# Fitting a nanobody to a halobacterial output domain

The target is a halobacterial output domain-containing protein from the Haloarculaceae, a family of salt-loving archaea. The sequence used here may represent just one domain of it.

Target sequence: MPREPSDDDEQRGDPPGIVRAQIEPRSETADNEFLELVARLEGVDTTELPSLYREVNHTIENLFKTPPSSAAQMEVAFSYSGYRVTIDQRGNVKLVRVDDSGTA

The site of interest brings together a stretch of helix, some neighbouring strands and the short loops that adjoin them. The binder is a nanobody of 124 residues, a single antibody domain with three variable loops called CDR1, CDR2 and CDR3. Residues are numbered sequentially along each chain, not by an antibody scheme.

Starting nanobody: QVQLQESGGGLVQAGGSLKLSCTASGLTSNLNIMGWFRQIARKKREFVASIIIIRDKTNYLDSVKGRFIISRDDAKNTLYLQMNSLKPEDTAVYYCAAMDITRPGNYFSEEDYWGQGTQVTVSS

Structure prediction before any mutation:
Amino acid sequence: MPREPSDDDEQRGDPPGIVRAQIEPRSETADNEFLELVARLEGVDTTELPSLYREVNHTIENLFKTPPSSAAQMEVAFSYSGYRVTIDQRGNVKLVRVDDSGTA
Amino acid sequence: QVQLQESGGGLVQAGGSLKLSCTASGLTSNLNIMGWFRQIARKKREFVASIIIIRDKTNYLDSVKGRFIISRDDAKNTLYLQMNSLKPEDTAVYYCAAMDITRPGNYFSEEDYWGQGTQVTVSS
Repeated sequence: MPREPSDDDEQRGDPPGIVRAQIEPRSETADNEFLELVARLEGVDTTELPSLYREVNHTIENLFKTPPSSAAQMEVAFSYSGYRVTIDQRGNVKLVRVDDSGTA
Repeated sequence: QVQLQESGGGLVQAGGSLKLSCTASGLTSNLNIMGWFRQIARKKREFVASIIIIRDKTNYLDSVKGRFIISRDDAKNTLYLQMNSLKPEDTAVYYCAAMDITRPGNYFSEEDYWGQGTQVTVSS
């Protein structure tokens, strides 16, 4: 099985990319799908990621559990695991890698 | 959905260099981790190098560190493996692989995208 990527050969390249993905807009599964997405981006197991609950509480779950009207076009945005994350009511996810600055 | 096509393999003398290319086509915007693997007949595929695209972060098999350089040209959707100081033990079929962030798992598996392979032969 191939080895997971590591930090031992990092060098400065182009500006951080944007990753767009889709998760199912279901409160029961969204947190896990999101964690798996970030794990794939980081090349690690989900157990190596920061606790989603401690970082953003139930924000993703609540977006889908009691969603506002579709006309509201609600989005949630937060920082997690070195990414600036946006998720909308349809389950569209945008992740932008955030370096040491850690600010908007 | 994604097709990978390797090129650049061939015969080279020990100490020489080759540059492999892997062009991705189809729905490539979801690819985040790409890599190179190699296989000698009747042995398991062996990891050679990978790159996490959004982090621009590379990892290498210990025996190729310092000799092989993985890189990517985003404009051409092409992954490269520059292989320098080649040794006879580098002789293998080299495969390009890619992980789609929308698929399950966090490592290269049979269900990820793979090319058909390109032969590299290093003579003494």

Every verdict on binding comes from assessing a predicted interface, so structures and outcomes alike are computed, not measured. Each variant is built on the current lead, the best design so far, and compared with it. The first lead is the starting nanobody, which the modelling cannot place on the target with confidence.

## Around the CDR2 and CDR3 loops

The first variant carries S50A, at the base of the nanobody's CDR2, and its predicted affinity is essentially unchanged. Going from serine to alanine removes a hydroxyl group while keeping the side chain small. Neither version has a dependable position on the target, so there are no contacts to compare, and the starting design remains the lead.

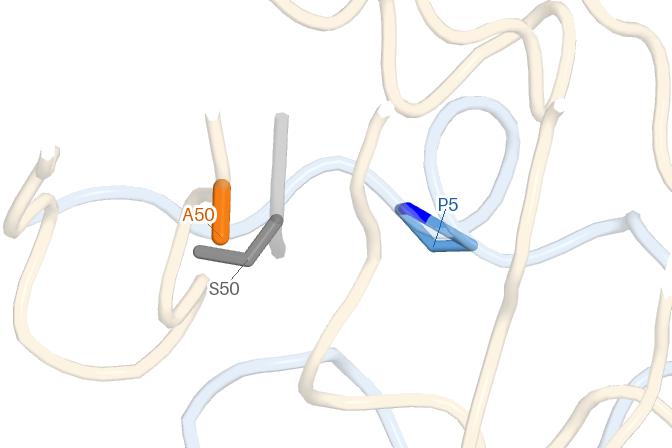
Close-up of S50A with the target's Pro5, showing the old side chain in gray, the new one in orange and target residues in blue. Only one of the repeated predictions is pictured each time, with dashes for its possible hydrogen bonds; the description keeps to bonds found in a majority of the models.

With I54F, further along CDR2, the nanobody is predicted to bind more weakly. Both side chains are hydrophobic, but phenylalanine puts a broad, flat ring in place of isoleucine's compact branch. Shape may therefore matter here, although the placement is too uncertain to identify a clash. The mutation is dropped.

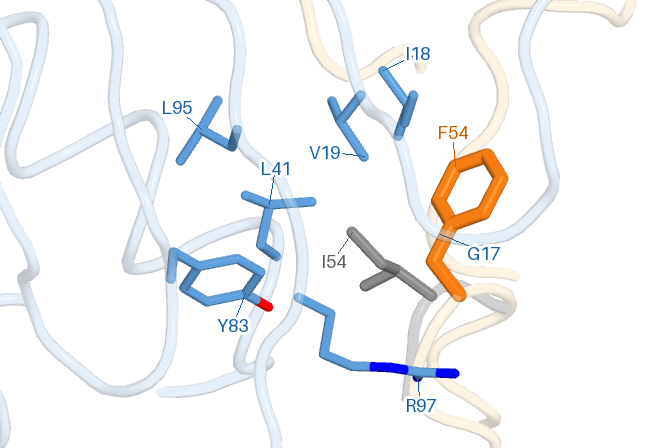
Close-up of I54F with target residues including Gly17, Val19, Leu41, Tyr83 and Arg97.

Next come I54V and T58D together, both in CDR2, and predicted affinity decreases. Valine is isoleucine shortened by one carbon, while aspartate brings a negative charge where threonine was neutral. With two changes and no reliable model of the complex, the loss cannot be assigned to either. Neither is kept.

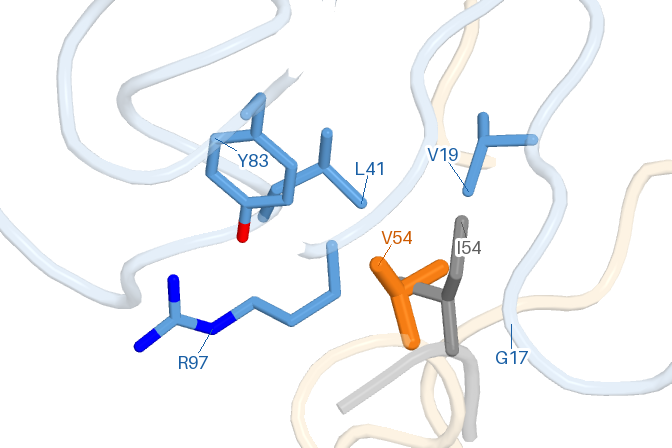
Close-up of I54V, with the old binder laid onto the new pose, showing the target's Gly17, Val19, Leu41, Tyr83 and Arg97.

In CDR3, Y107W is predicted to bind about as well as the lead. Tryptophan keeps the position aromatic and enlarges the ring system. That could add buried surface if a suitable partner were within reach, but the binding geometry stays unresolved and the lead keeps its tyrosine.

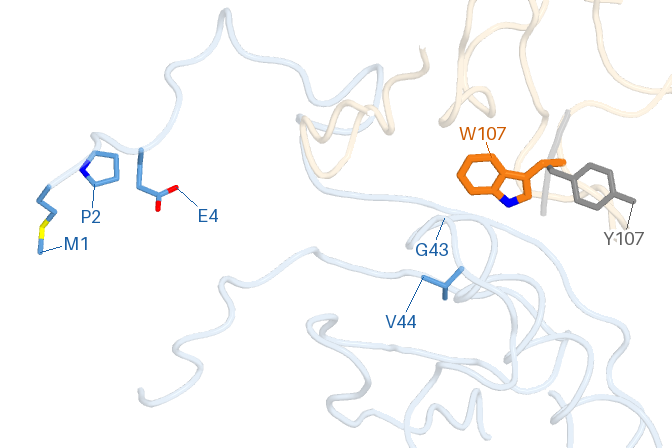
Close-up of Y107W with the target's Met1, Pro2, Glu4, Gly43 and Val44.

Pairing I52D in CDR2 with S109D in CDR3 gives a variant that is predicted to bind worse. It adds two negative charges, one at the expense of a hydrophobic side chain. The target is acidic overall, so repulsion is conceivable, but no trustworthy contacts support that idea or separate the two mutations. Both are discarded.

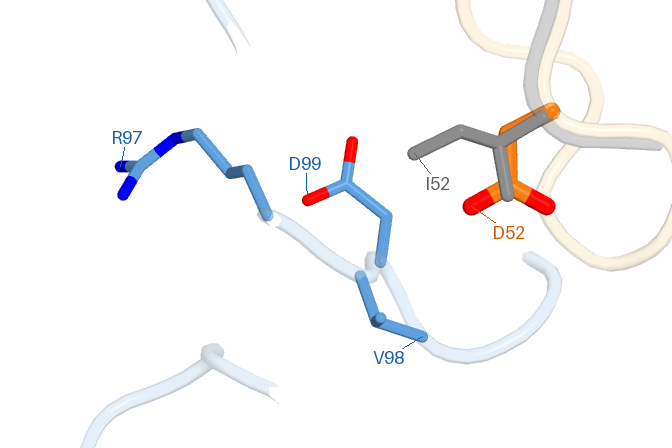
Close-up of I52D, with the old binder laid onto the new pose, showing the target's Arg97, Val98 and Asp99.

Back at the base of CDR2, S50Y makes no real difference to predicted affinity. Tyrosine is far larger than serine, yet the nanobody still has no well-defined seat on the target. Since alanine is also neutral here, side-chain size at position 50 does not seem to be what limits this design. Serine stays.

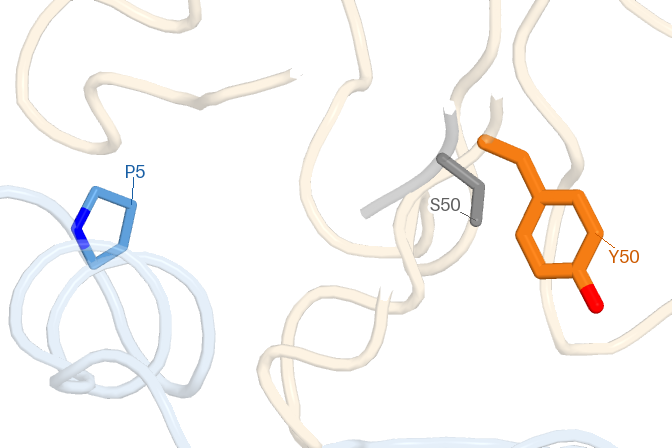
Close-up of S50Y with the target's Pro5.

Y107D also leaves predicted binding about where it was. This is a drastic chemical change in CDR3, from an aromatic ring to a short acid, and the complex is again uncertain. The tolerance of both tryptophan and aspartate suggests that the starting design depends little on its Tyr107. The lead is unchanged.

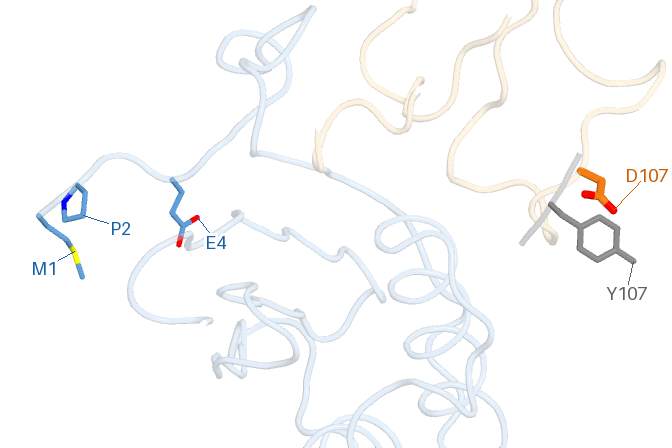
Close-up of Y107D with the target's Met1, Pro2 and Glu4.

The combination of I33T in CDR1 and N59L in CDR2 is predicted to bind neither better nor worse. One position becomes more polar and the other more hydrophobic. Both could be silent, or their effects could cancel, and without a credible binding geometry there is no telling which. The pair is set aside.

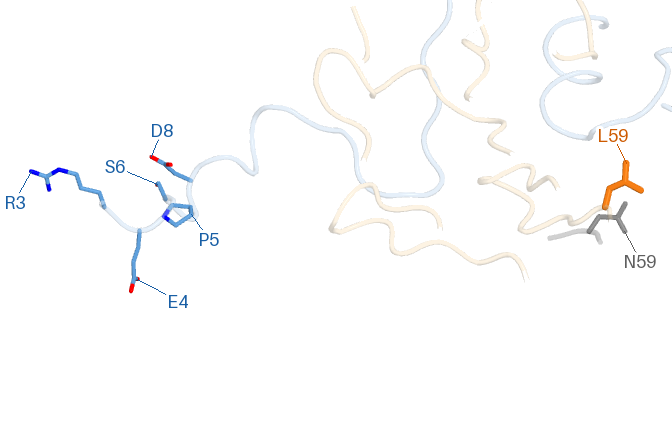
Close-up of N59L with the target's Arg3, Glu4, Pro5, Ser6 and Asp8.

Predicted affinity decreases with N106G in CDR3. Glycine removes asparagine's amide and gives the backbone more freedom, which can make a long loop costlier to hold in one shape. That is only a possibility here, as neither model offers reliable contacts. Asparagine is retained.

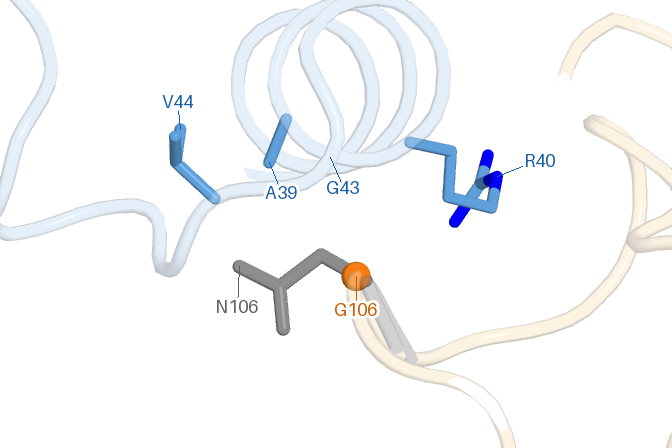
Close-up of N106G, with the old binder laid onto the new pose, showing the target's Ala39, Arg40, Gly43 and Val44.

The CDR2 mutation I52K is predicted to bind more weakly than the lead. Lysine is long, flexible and positively charged, and the variant's placement remains unclear. The earlier variant with aspartate here also lost ground, though it carried a second mutation. Losing the hydrophobic isoleucine would account for both results more simply than the sign of the charge. The starting design is still the lead.

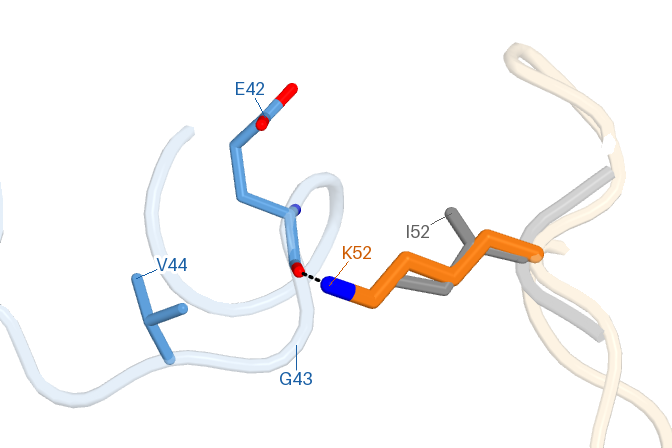
Close-up of I52K, with the old binder laid onto the new pose, showing the target's Glu42, Gly43 and Val44.

## CDR1 and the tip of CDR2

With T28G in CDR1, predicted affinity increases. The nanobody now takes up a position clear enough for its contacts to be read, yet Gly28 itself has no consistent contact with the target. The benefit is presumably indirect. Threonine branches close to the backbone and restricts it, whereas glycine may let CDR1 adopt a shape that suits the complex. This variant becomes the current lead.

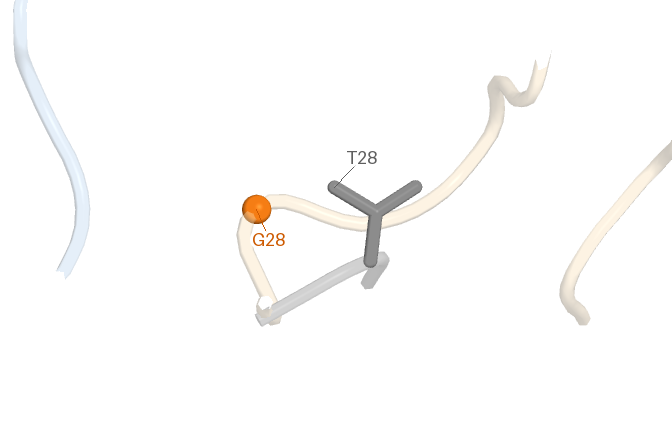
Close-up of T28G, with the old binder laid onto the new pose and no target residue near enough to be drawn.

Built on that lead, I54D is predicted to bind far more weakly. In the lead, the nanobody's Ile54 nestles against the target's Gly17, Val19, Leu41, Tyr83 and Arg97. With aspartate, the complex loses its defined arrangement.

Much of that surface is nonpolar, and a carboxylate pressed against it would have to shed water with little in return. The nearby Arg97 of the target apparently does not compensate, a reminder that an opposite charge in the neighbourhood does not guarantee a useful salt bridge. The lead keeps Ile54.

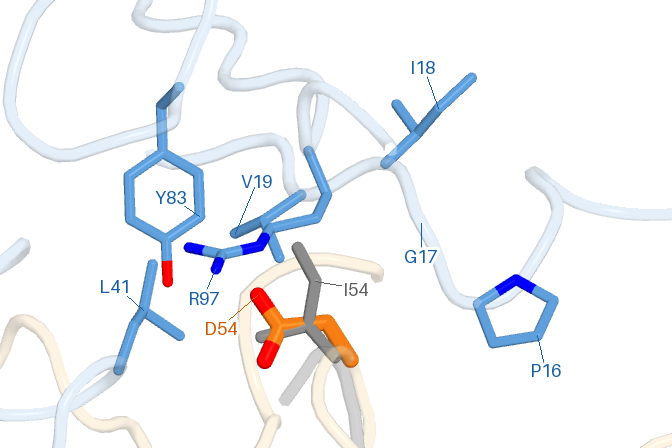
Close-up of I54D, with the variant laid onto the earlier design's pose, showing target residues including Gly17, Val19, Leu41, Tyr83 and Arg97.

The next variant changes two adjacent CDR1 residues, L31S and N32H, and is predicted to bind more tightly. Neither the old leucine nor the new serine at position 31 touches the target consistently. Asn32 rested against the target's Val19, and His32 gives up that contact.

The gains appear in CDR3, where the nanobody's Ile101 now lies against the target's Arg40 and Leu41, and its Thr102 meets the target's Ala21. Meanwhile, the target's Arg40 loses a contact with the nanobody's Ile33 and a hydrogen bond from the backbone of its Gly105. The pair seems to shift how the loops sit on the site, though neither mutation can be credited alone. Both go into the new lead.

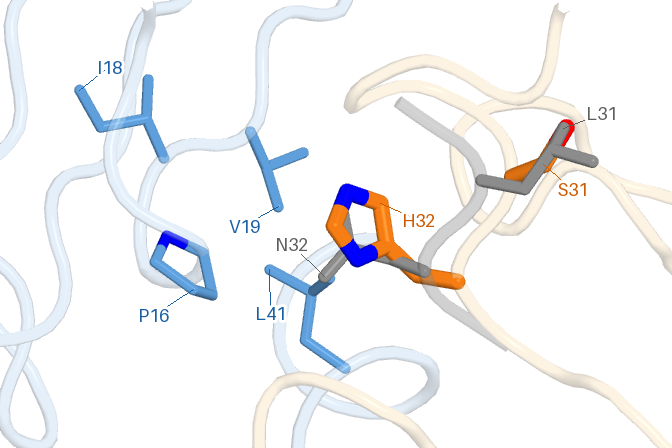
Close-up of L31S and N32H with the target's Pro16, Ile18, Val19 and Leu41.

## The loops facing the target's helix and strands

For I101W in CDR3, predicted affinity decreases sharply. The lead's Ile101 does two jobs: it leans on the target's helix at Arg40 and Leu41, and its backbone forms a hydrogen bond to Arg40. The tryptophan variant can no longer be placed with confidence. A likely reason is that the large, rigid indole does not fit where the main chain must come so close to the helix. The mutation is rejected.

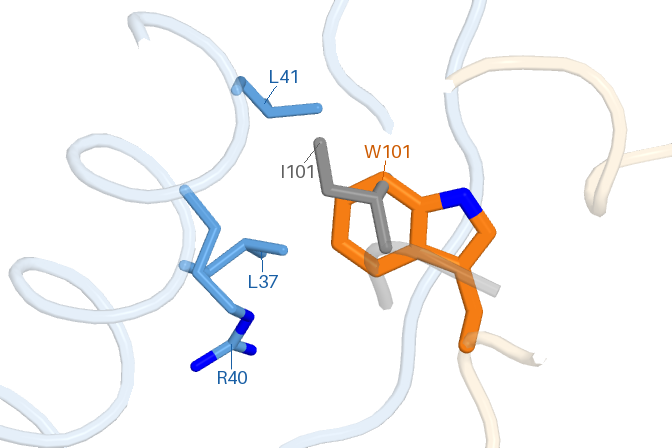
Close-up of I101W, with the variant laid onto the earlier design's pose, showing the target's Leu37, Arg40 and Leu41.

In CDR2, I54Q is predicted to bind much worse. Ile54 in the current lead sits against the target's Gly17, Val19, Leu41 and Arg97, and with glutamine no dependable complex emerges. Glutamine is polar but uncharged, so the earlier loss with aspartate probably involves more than charge. Taken with the weaker phenylalanine variant and the weaker valine-containing pair, this suggests a spot that favors both the greasy character and the shape of isoleucine. Ile54 stays.

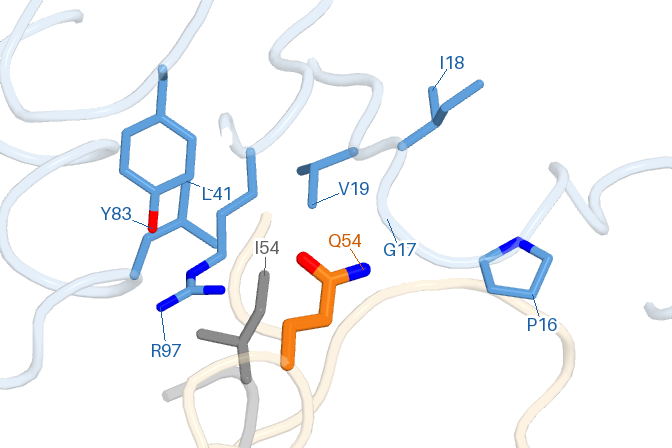
Close-up of I54Q with target residues including Gly17, Val19, Leu41 and Arg97.

N30D, in CDR1, is predicted to bind better. Asn30 had no lasting contact with the target, while Asp30 forms a hydrogen bond to the backbone of the target's Gly17. Next door, the nanobody's Ser31 comes to rest against the target's Val19.

Aspartate is nearly the same size as asparagine, but its charged carboxylate is a stronger acceptor for a backbone NH. That plausibly fastens CDR1 to the edge of the site. The same side chain that fared badly at position 54 here finds a specific polar partner, and N30D joins the lead.

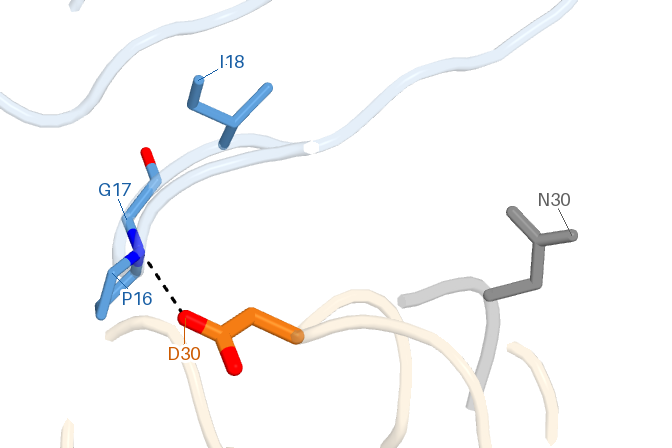
Close-up of N30D, with the old binder laid onto the new pose, showing the target's Pro16, Gly17 and Ile18.

With I101L in CDR3, predicted affinity increases. Leucine keeps what isoleucine had: the backbone hydrogen bond to the target's Arg40 and the close contact with Arg40 and Leu41. The neighbouring nanobody residue, Thr102, loses its contact with the target's Leu37 and its own backbone hydrogen bond to Arg40.

The contacts alone therefore do not explain the gain. Leucine has the same volume as isoleucine but branches one carbon further from the backbone, so it may fit the helix more comfortably without the bulk of tryptophan. The mutation is carried forward.

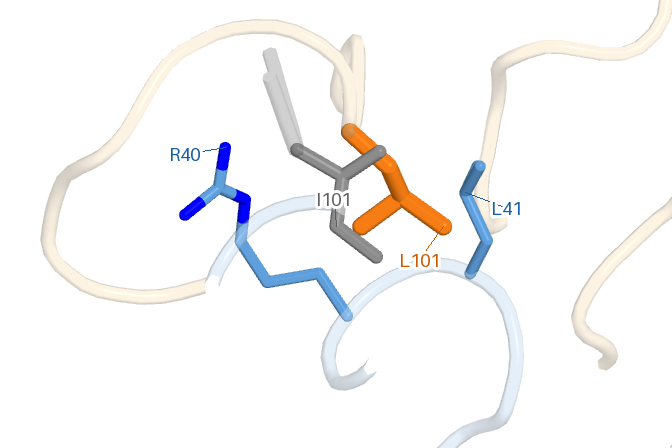
Close-up of I101L with the target's Arg40 and Leu41.

## The interface as a whole

The best design overall carries T28G, N30D, L31S, N32H and I101L. It is predicted to bind far more tightly than the starting nanobody, and its modelled interface is moderately confident.

Final nanobody: QVQLQESGGGLVQAGGSLKLSCTASGLGSDSHIMGWFRQIARKKREFVASIIIIRDKTNYLDSVKGRFIISRDDAKNTLYLQMNSLKPEDTAVYYCAAMDLTRPGNYFSEEDYWGQGTQVTVSS

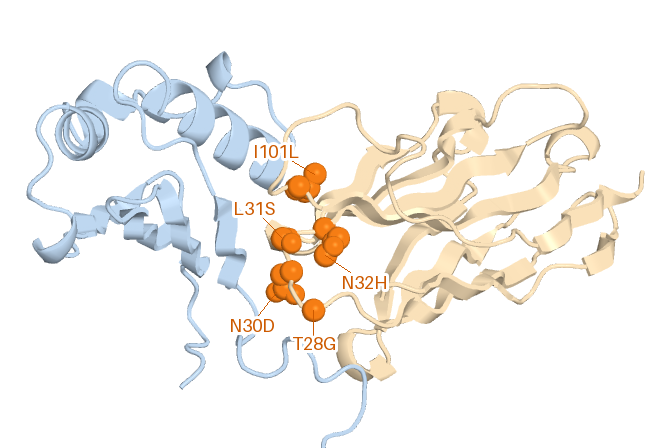
The whole final complex, with the target in pale blue, the binder in pale orange and the side chains that differ from the start as orange spheres.

The predictions favor two medium-sized, branched hydrophobic side chains at the heart of the interface. The nanobody's Ile54 covers the target's Gly17, Val19, Leu41 and Arg97, while its Leu101 lies against the target's Arg40 and Leu41 and adds a backbone hydrogen bond to Arg40. Alongside them, the nanobody's Thr102 touches the target's Ala21, and its Tyr107 rests on the target's Arg40.

Polar residues line the rim. The nanobody's Asp30 bonds to the backbone of the target's Gly17, and its Ser31 meets the target's Val19. The nanobody's Arg55 forms a salt bridge with the target's Glu42, though it also sits close to the like charge of the target's Arg97. The nanobody's Lys57 hydrogen-bonds to the backbone of the target's Glu42 and Gly43. Neither of these two basic residues was mutated, so their worth is inferred from the model alone.

For a binder to this site, then, the predictions favor isoleucine at 54, leucine at 101, an acidic hydrogen-bond acceptor at 30 and glycine at 28, with Ser31 and His32 kept as a pair. They argue most strongly against polar or acidic side chains at 54 and a bulky ring at 101, and more mildly against phenylalanine at 54, lysine at 52 and glycine at 106.